# Fitting a Minibinder to a HIRAN Domain Protein

The binder covered a largely hydrophobic surface on a HIRAN domain protein from unclassified Bacteroidales, formed by helices, adjoining loops and the N-terminal segment. The 68-residue minibinder met it mainly through helix 2, helix 3 and a short tail. All structures were modeled, and every binding outcome was a prediction drawn from them rather than a measurement.

Target sequence: MEIRRHFATFYVAGFTYYEGMDCFSELQIGTSLSFQPEQDNPYDPCAVAIYYKERKIGFVPKDYNSFISQLLLLGYSQLFEVKVNQIDGTEHPEQQVRVSVKLRTIEEFLLTQSIEKNNLKEMALNPTSNCK

Starting binder: SAEAEAKYRRFIASGGKTPPSEVLVNADGTINQDAFVYFFRKAKDPKLSKEDKERVEQTLMEFLSALQ

Backbone model:
Amino acid sequence: MEIRRHFATFYVAGFTYYEGMDCFSELQIGTSLSFQPEQDNPYDPCAVAIYYKERKIGFVPKDYNSFISQLLLLGYSQLFEVKVNQIDGTEHPEQQVRVSVKLRTIEEFLLTQSIEKNNLKEMALNPTSNCK
Amino acid sequence: SAEAEAKYRRFIASGGKTPPSEVLVNADGTINQDAFVYFFRKAKDPKLSKEDKERVEQTLMEFLSALQ
């Protein structure tokens, strides 16, 4: 069975209303972005903000945010690979930055968990090293 | 959702042997988002037996290994 790890492609919603224009020159195809759930958002409890480093650059569109939000709130942020796949500052404000979201492979997922948690280094990349 | 719960119950009744393609993937090849979230939520459920938790984790790992 083969399942494509591509989940979605979408434009960053509200890109020009946050800090996106302030960091626009730093963004390029392949730039990694991160998600931050906004549970306390009064307009949408499933809201997911998109960040470049510490700068908020917009939101995941409503059509895509429920699945992402629920997994983030369960602590599975490392499941998602988020990268810029289109940049065009001459386009409509809502179409200047497009993002590709993919599910990480098993190796990428485990490696990312190990690096961030450091609690799994005895178990993470060697199935025989941590017989428990 | 009730559908995701029903898929989970059938998966457990099978002894965890239902393949990920029957549980987590729709007929059109897209991810069944409700089931996917449900199974990942079950992997975090403190009330789940160790046996069932291992079955859920194994099927999720099999799914992730099948990604291209």

Each variant was built from, and compared with, the best design so far, called the reference. All swaps were in the binder.

## Helix 3 and the tail

L64V/A66I changed Leu64, which touched target Leu79, Ile106 and Phe109, and Ala66, which met target Met1 and Ile3. The variant was predicted to engage the target less strongly than the reference did. Val64 reached only target Thr105 and Ile106, and position 66 lost its backbone hydrogen bond with Ile3. Both new residues were β-branched, which may have suited the helix poorly.

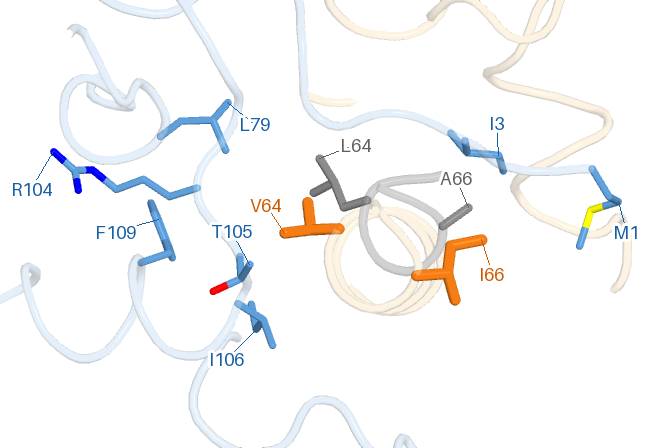
L64V/A66I near target Ile3, Leu79 and Ile106, with old side chains gray, new ones orange and target residues blue. Throughout, dashed lines are the polar contacts of just the one model drawn; the discussion ignores those that don't recur across predictions.

L64W/Q68H replaced the same leucine and Gln68, which hydrogen-bonded to target Glu2 and Ile3. Binding was expected to fall sharply. Trp64 kept leucine's partners and bonded to the backbone of target Arg104, while His68 traded the Glu2 bond for a backbone bond to target Arg5. These contacts did not explain so large a drop.

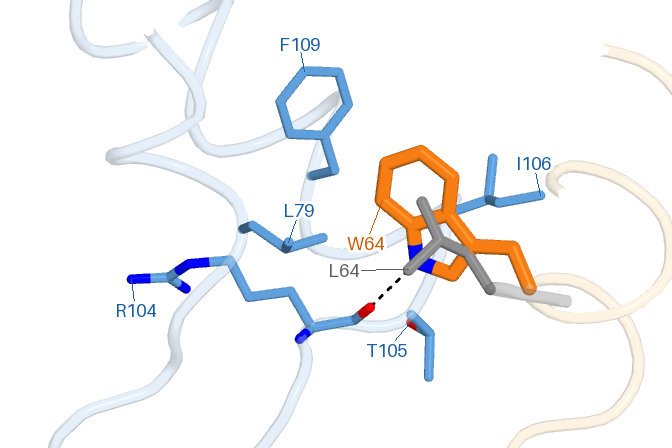
L64W among target Leu79, Arg104, Ile106 and Phe109.

S1D/M61K altered Ser1, which had no lasting contact, and Met61, which lay against target Ile106 and Leu110. Predicted binding improved, and this variant became the reference. Asp1 stayed free and Lys61 only grazed Ile106, so added contact at these sites did not account for the gain.

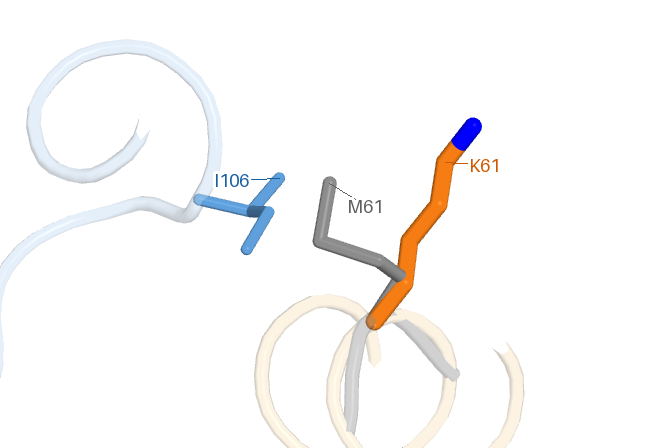
M61K beside target Ile106, with the old binder laid onto the new pose.

## Helix 2 and its neighbors

D1E/F40L changed the free N-terminus and Phe40, which touched target Leu71, Tyr76 and Phe109. The likely result was worse binding. Leu40 lost Phe109 and a backbone hydrogen bond to Tyr76, while binder Phe36 and Val37 left Leu71, suggesting that helix 2 sat less snugly.

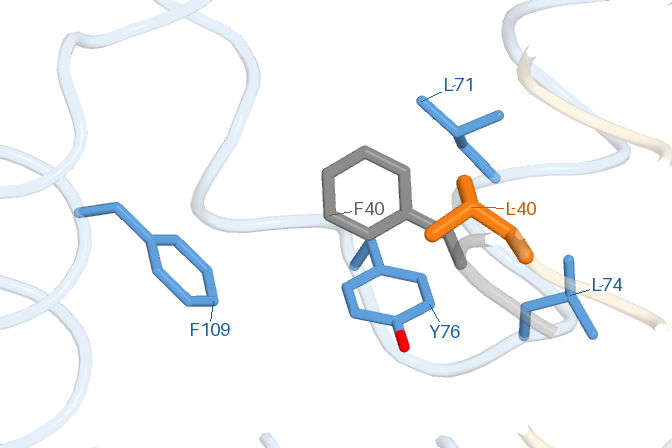
F40L among target Leu71, Tyr76 and Phe109.

S21F/K61R replaced Ser21, which touched target Met1, and Lys61, at the edge of target Ile106. In the model, the variant engaged the target about as strongly as the reference, which was retained. Arg61 settled against Ile106 while Phe21 lost Met1, possibly offsetting changes.

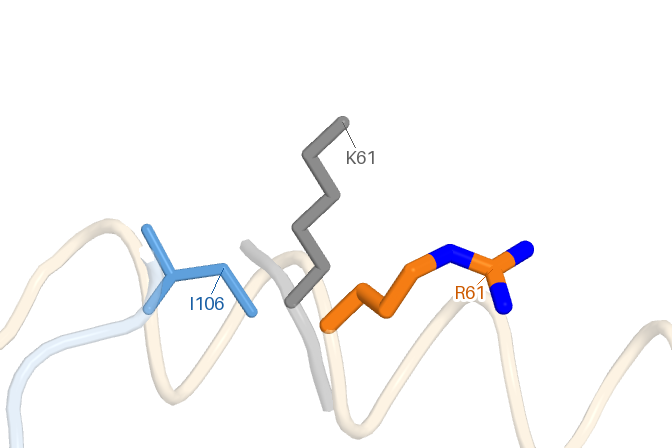
K61R beside target Ile106.

Q33M/A43G changed Gln33, resting on target Phe67, and Ala43, which brushed target Tyr76. The model expected binding to fall steeply. Met33 added target Phe7, but binder Phe40 lost its bond to Tyr76 and its contact with target Phe109. Glycine's flexibility may have loosened the helix.

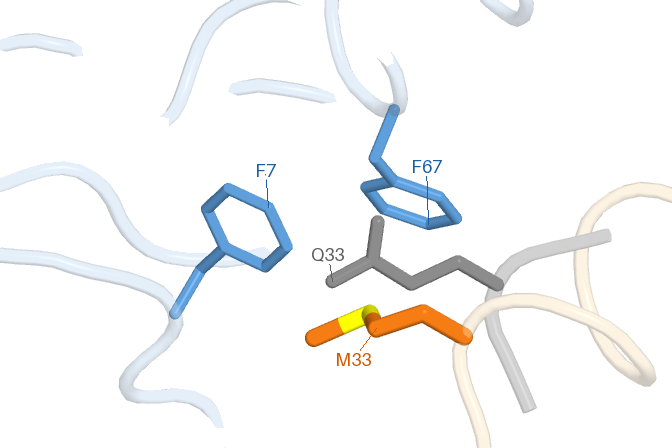
Q33M beside target Phe7 and Phe67.

F40A/E57L replaced the ring that met target Leu71, Tyr76 and Phe109, along with Glu57, which had no steady partner. Modeled binding improved, and both swaps entered the reference. Ala40 kept the Tyr76 contact and backbone bond, Leu57 found no lasting partner, and binder Ile31 reached target Phe67. A small residue at 40 may have let helix 2 settle better, although neither swap was tested alone.

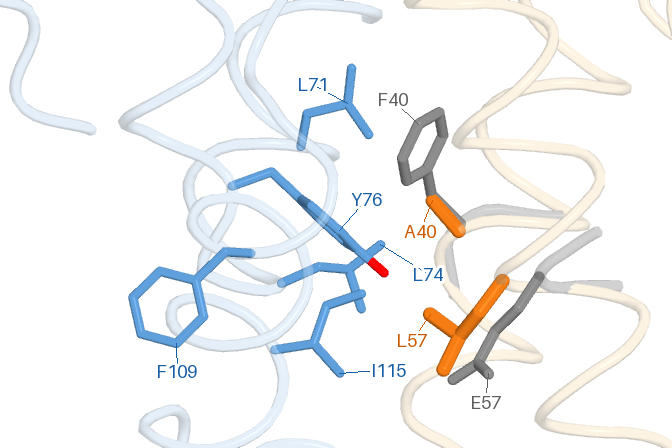
F40A/E57L with target Leu71, Leu74, Tyr76 and Phe109.

## The end of helix 2 and the hydrophobic center

K44L/K61D replaced Lys44, which hydrogen-bonded to the backbone of target Leu74 and touched Tyr76 and Leu120, and binder Lys61, by then out of steady contact. The forecast was much worse binding. Leu44 disengaged, Asp61 only skimmed target Thr105 and Ile106, and the binder shifted, losing the backbone bond between its Gln68 and target Ile3. Leucine's inability to replace lysine's side-chain hydrogen bond probably contributed.

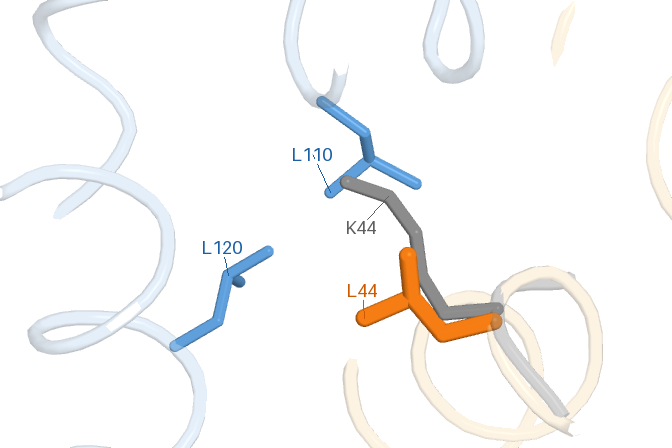
K44L with target Leu110 and Leu120, the old binder laid onto the new pose.

K44W/L67I changed Lys44 again, together with Leu67, which touched target Ile3, Arg5 and Leu103. The variant was predicted to engage the target far less strongly than the reference. Ile67 kept those partners, while Trp44 bonded to target Tyr76 in place of the Leu74 backbone. That backbone bond may have mattered, though isoleucine's shape could also have played a part.

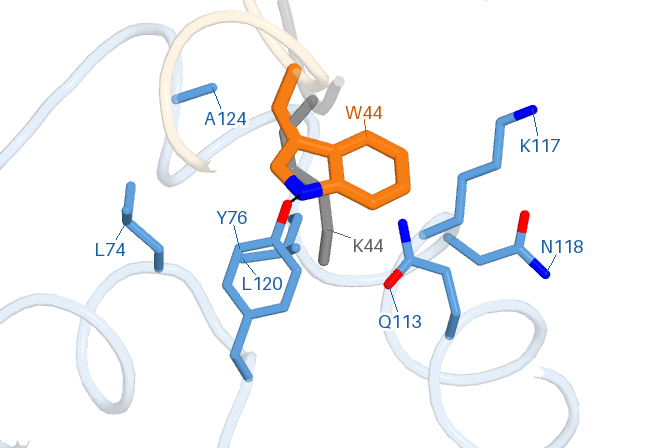
K44W near target Leu74, Tyr76 and Leu120.

F36A/L64R altered Phe36, which lay on target Phe67, Leu71 and Leu79, and Leu64, which shared Leu79. Binding was expected to drop greatly, and the binder could not be placed reliably. Removing a ring and bringing a charge to this nonpolar patch were plausible causes.

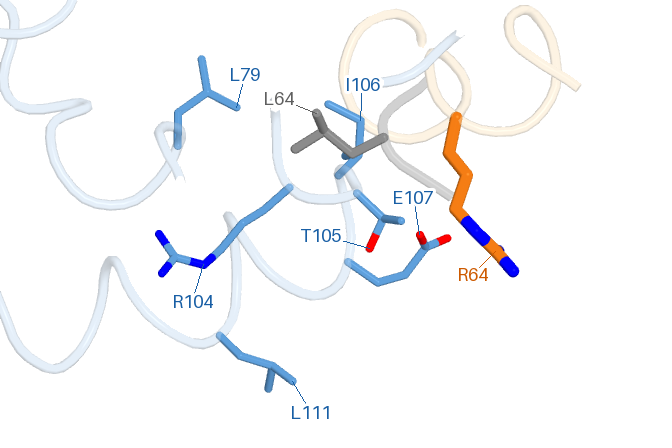
L64R near target Leu79, Arg104 and Ile106.

## Around target Tyr76 and Leu79

D28N/A40L changed Asp28, a loop residue without steady contact, and Ala40, against target Tyr76. Predicted binding was impaired. Asn28 stayed free and Leu40 reached target Leu71 and Leu79, but binder Phe36 lost both, as though the two side chains competed for one surface.

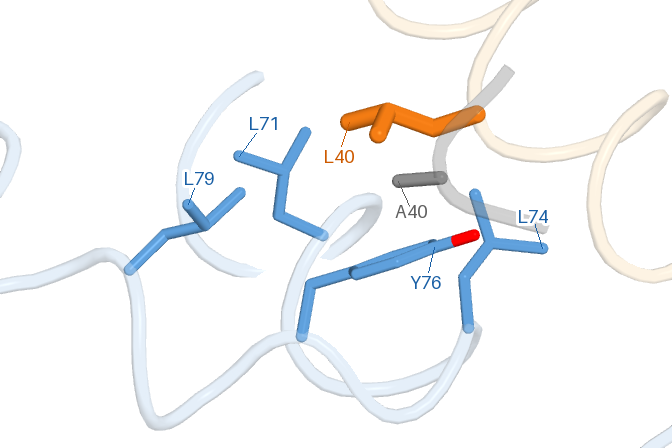
A40L among target Leu71, Tyr76 and Leu79.

D1Y/D45I replaced two loop aspartates, neither in lasting contact with the target. The likely result was far worse binding. Neither new residue engaged, and binder Lys44 exchanged contact with target Leu120 for Leu74. The contacts offered little explanation, though Asp45 may have helped shape the loop after helix 2.

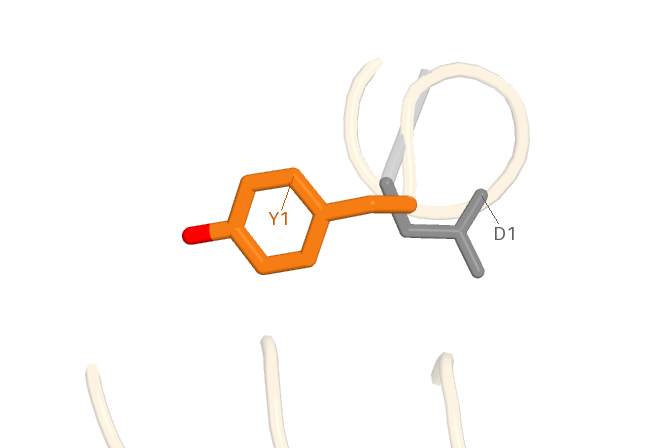
D1Y, with the old binder laid onto the new pose and no target residue near enough to draw.

A40Y/A43K enlarged two alanines facing target Tyr76, the second in only glancing contact. The modeled variant engaged the target much less strongly than the reference. Tyr40 added target Leu71 and Leu79 but lost the backbone bond to Tyr76, which Lys43 merely brushed. Bulk at 40 may have displaced the helix.

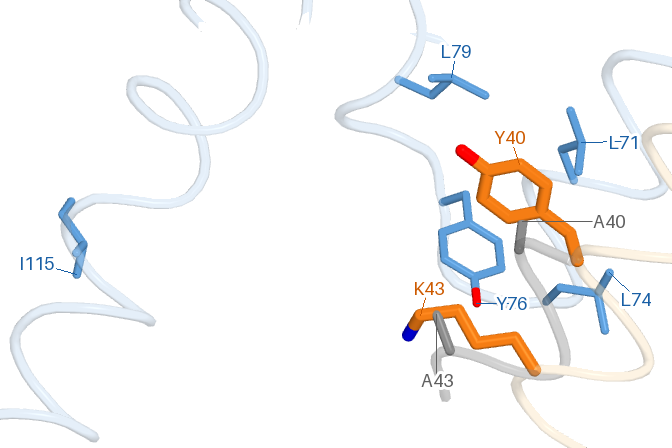
A40Y/A43K near target Leu71, Tyr76 and Leu79.

F63A/L64F changed Phe63, on target Ile3, and Leu64, on target Leu79. The model expected a large fall in binding. Ala63 lost Ile3, and Phe64 added target Leu103 and Ile106 while binder Leu67 lost Leu103. The new ring may have crowded the tail.

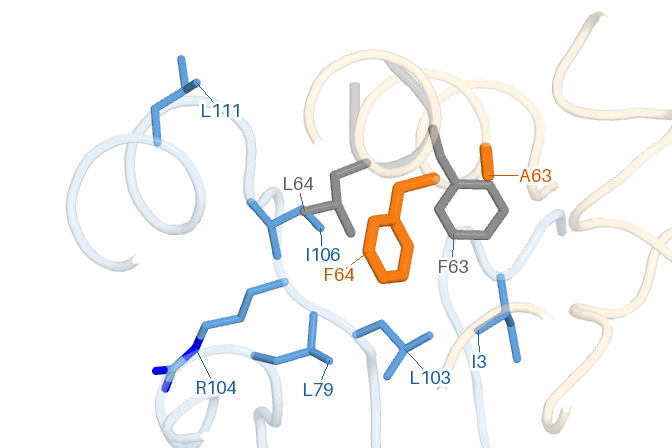
F63A/L64F with target Ile3, Leu79, Leu103 and Ile106.

A40F/K61I replaced Ala40, beside target Tyr76, and the unengaged Lys61. Computed binding was impaired. Phe40 kept the backbone bond and added target Leu71 and Leu79, and Ile61 met Leu79 and Ile106, but the binder sat differently. The extra hydrophobic contact apparently came with a poorer overall fit.

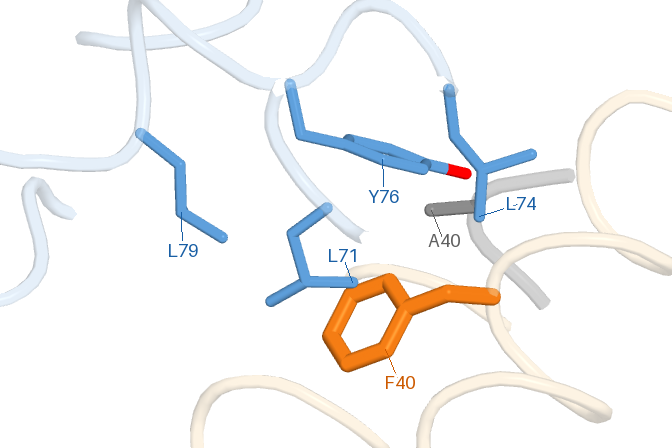
A40F among target Leu71, Tyr76 and Leu79.

## The target's N-terminal segment and helical flank

Y8F/A66S changed Tyr8, in helix 1 with no steady target partner, and Ala66, which by then only grazed target Ile3. The forecast was better binding, and the variant became the reference. Neither site gained contacts. Binder Ile31 moved from target Phe67 to Ile3, binder Phe63 left Ile3, and binder Arg41 lost its bond to target Gln70, none of which clearly explained the gain.

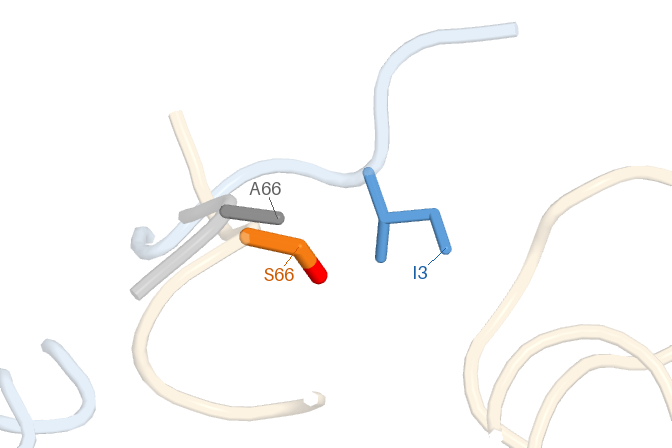
A66S beside target Ile3.

A40K/L57I altered Ala40, still against target Tyr76, and Leu57, which skimmed target Gln113. The variant was predicted to engage the target far less strongly than the reference, and no dependable placement emerged. A long, charged side chain probably fitted poorly among the target leucines near binder position 40.

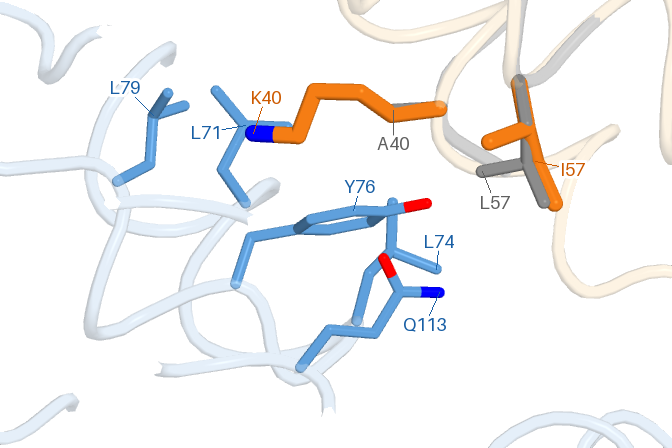
A40K/L57I laid onto the earlier design's pose, near target Leu71, Tyr76, Leu79 and Gln113.

K44Q/K61L replaced Lys44, which bonded to the target Leu74 backbone and touched Tyr76, Asn119 and Met123, and binder Lys61, now against target Ile106. Binding was expected to fall sharply. In an altered pose, Gln44 kept Tyr76 but bonded to target Gln113, and Leu61 met target Leu79 and Leu103. Every swap at 44 had lost the Leu74 bond, suggesting that it helped position the binder.

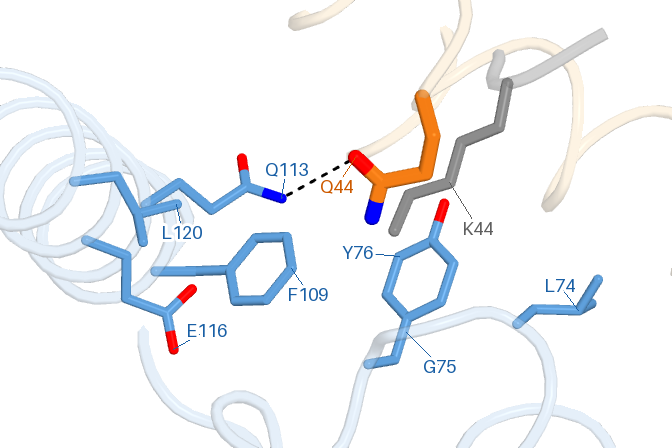
K44Q near target Leu74, Tyr76 and Gln113.

K61V/L67Q changed Lys61, on target Ile106, and Leu67, nestled among target Ile3, Arg5 and Leu103. Predicted binding was severely impaired. The binder shifted, Val61 met Arg5, Gln67 disengaged, and binder Val25 and Ile31 lost Ile3. A polar amide was probably a poor substitute for leucine in holding down the tail.

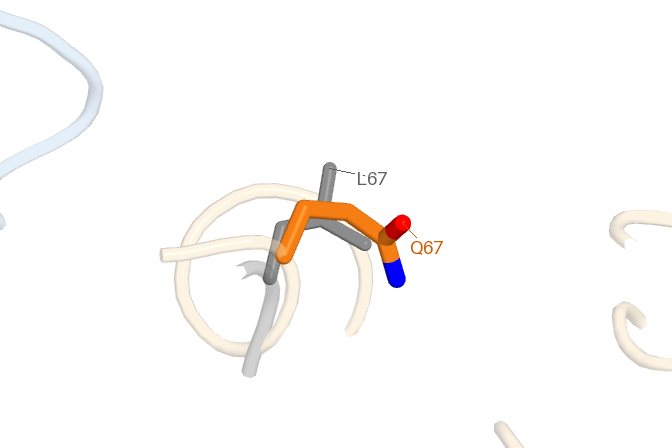
L67Q, with the old binder laid onto the new pose and no target residue near enough to draw.

## The interface as a whole

The best design was the Y8F/A66S variant, which carried S1D/Y8F/F40A/E57L/M61K/A66S in all. It was predicted to bind far better than the start, with a confidently modeled interface.

Final binder: DAEAEAKFRRFIASGGKTPPSEVLVNADGTINQDAFVYFARKAKDPKLSKEDKERVLQTLKEFLSSLQ

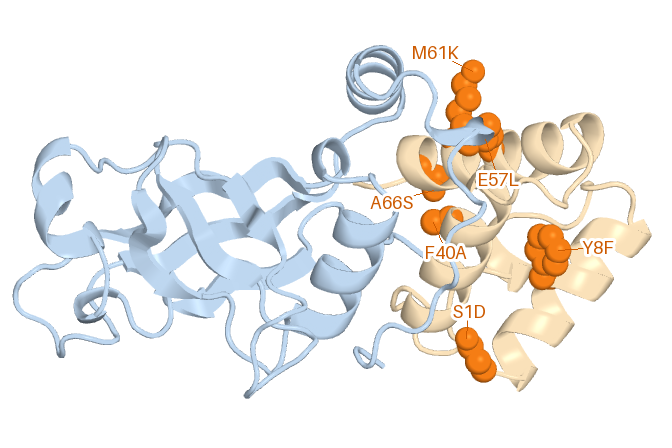
The final complex, with the target pale blue, the binder pale orange and side chains that differ from the start as orange spheres.

Because swaps came in pairs, the preferences of single positions remained inferences. The predictions favored a hydrophobic center, with binder Phe36 and Val37 over target Phe67 and Leu71, and leucine at binder position 64 against target Leu79 and Leu103. Beside it, they favored a small alanine at 40, its backbone bonded to target Tyr76, and lysine at 44, reaching the backbone of target Leu74. At the target's N-terminal segment, the nonpolar binder residues Val25, Ile31 and Leu67 gathered around Ile3, while binder Gln68 paired with its backbone. Lysine served at the peripheral position 61, where arginine also appeared tolerable.

The predictions disfavored variants with larger residues at 40, glycine at 43, a polar residue at 67, or replacements for Phe36, Lys44, Asp45 or Leu64. They generally favored side chains that preserved this arrangement over bulkier ones that simply touched more of the target.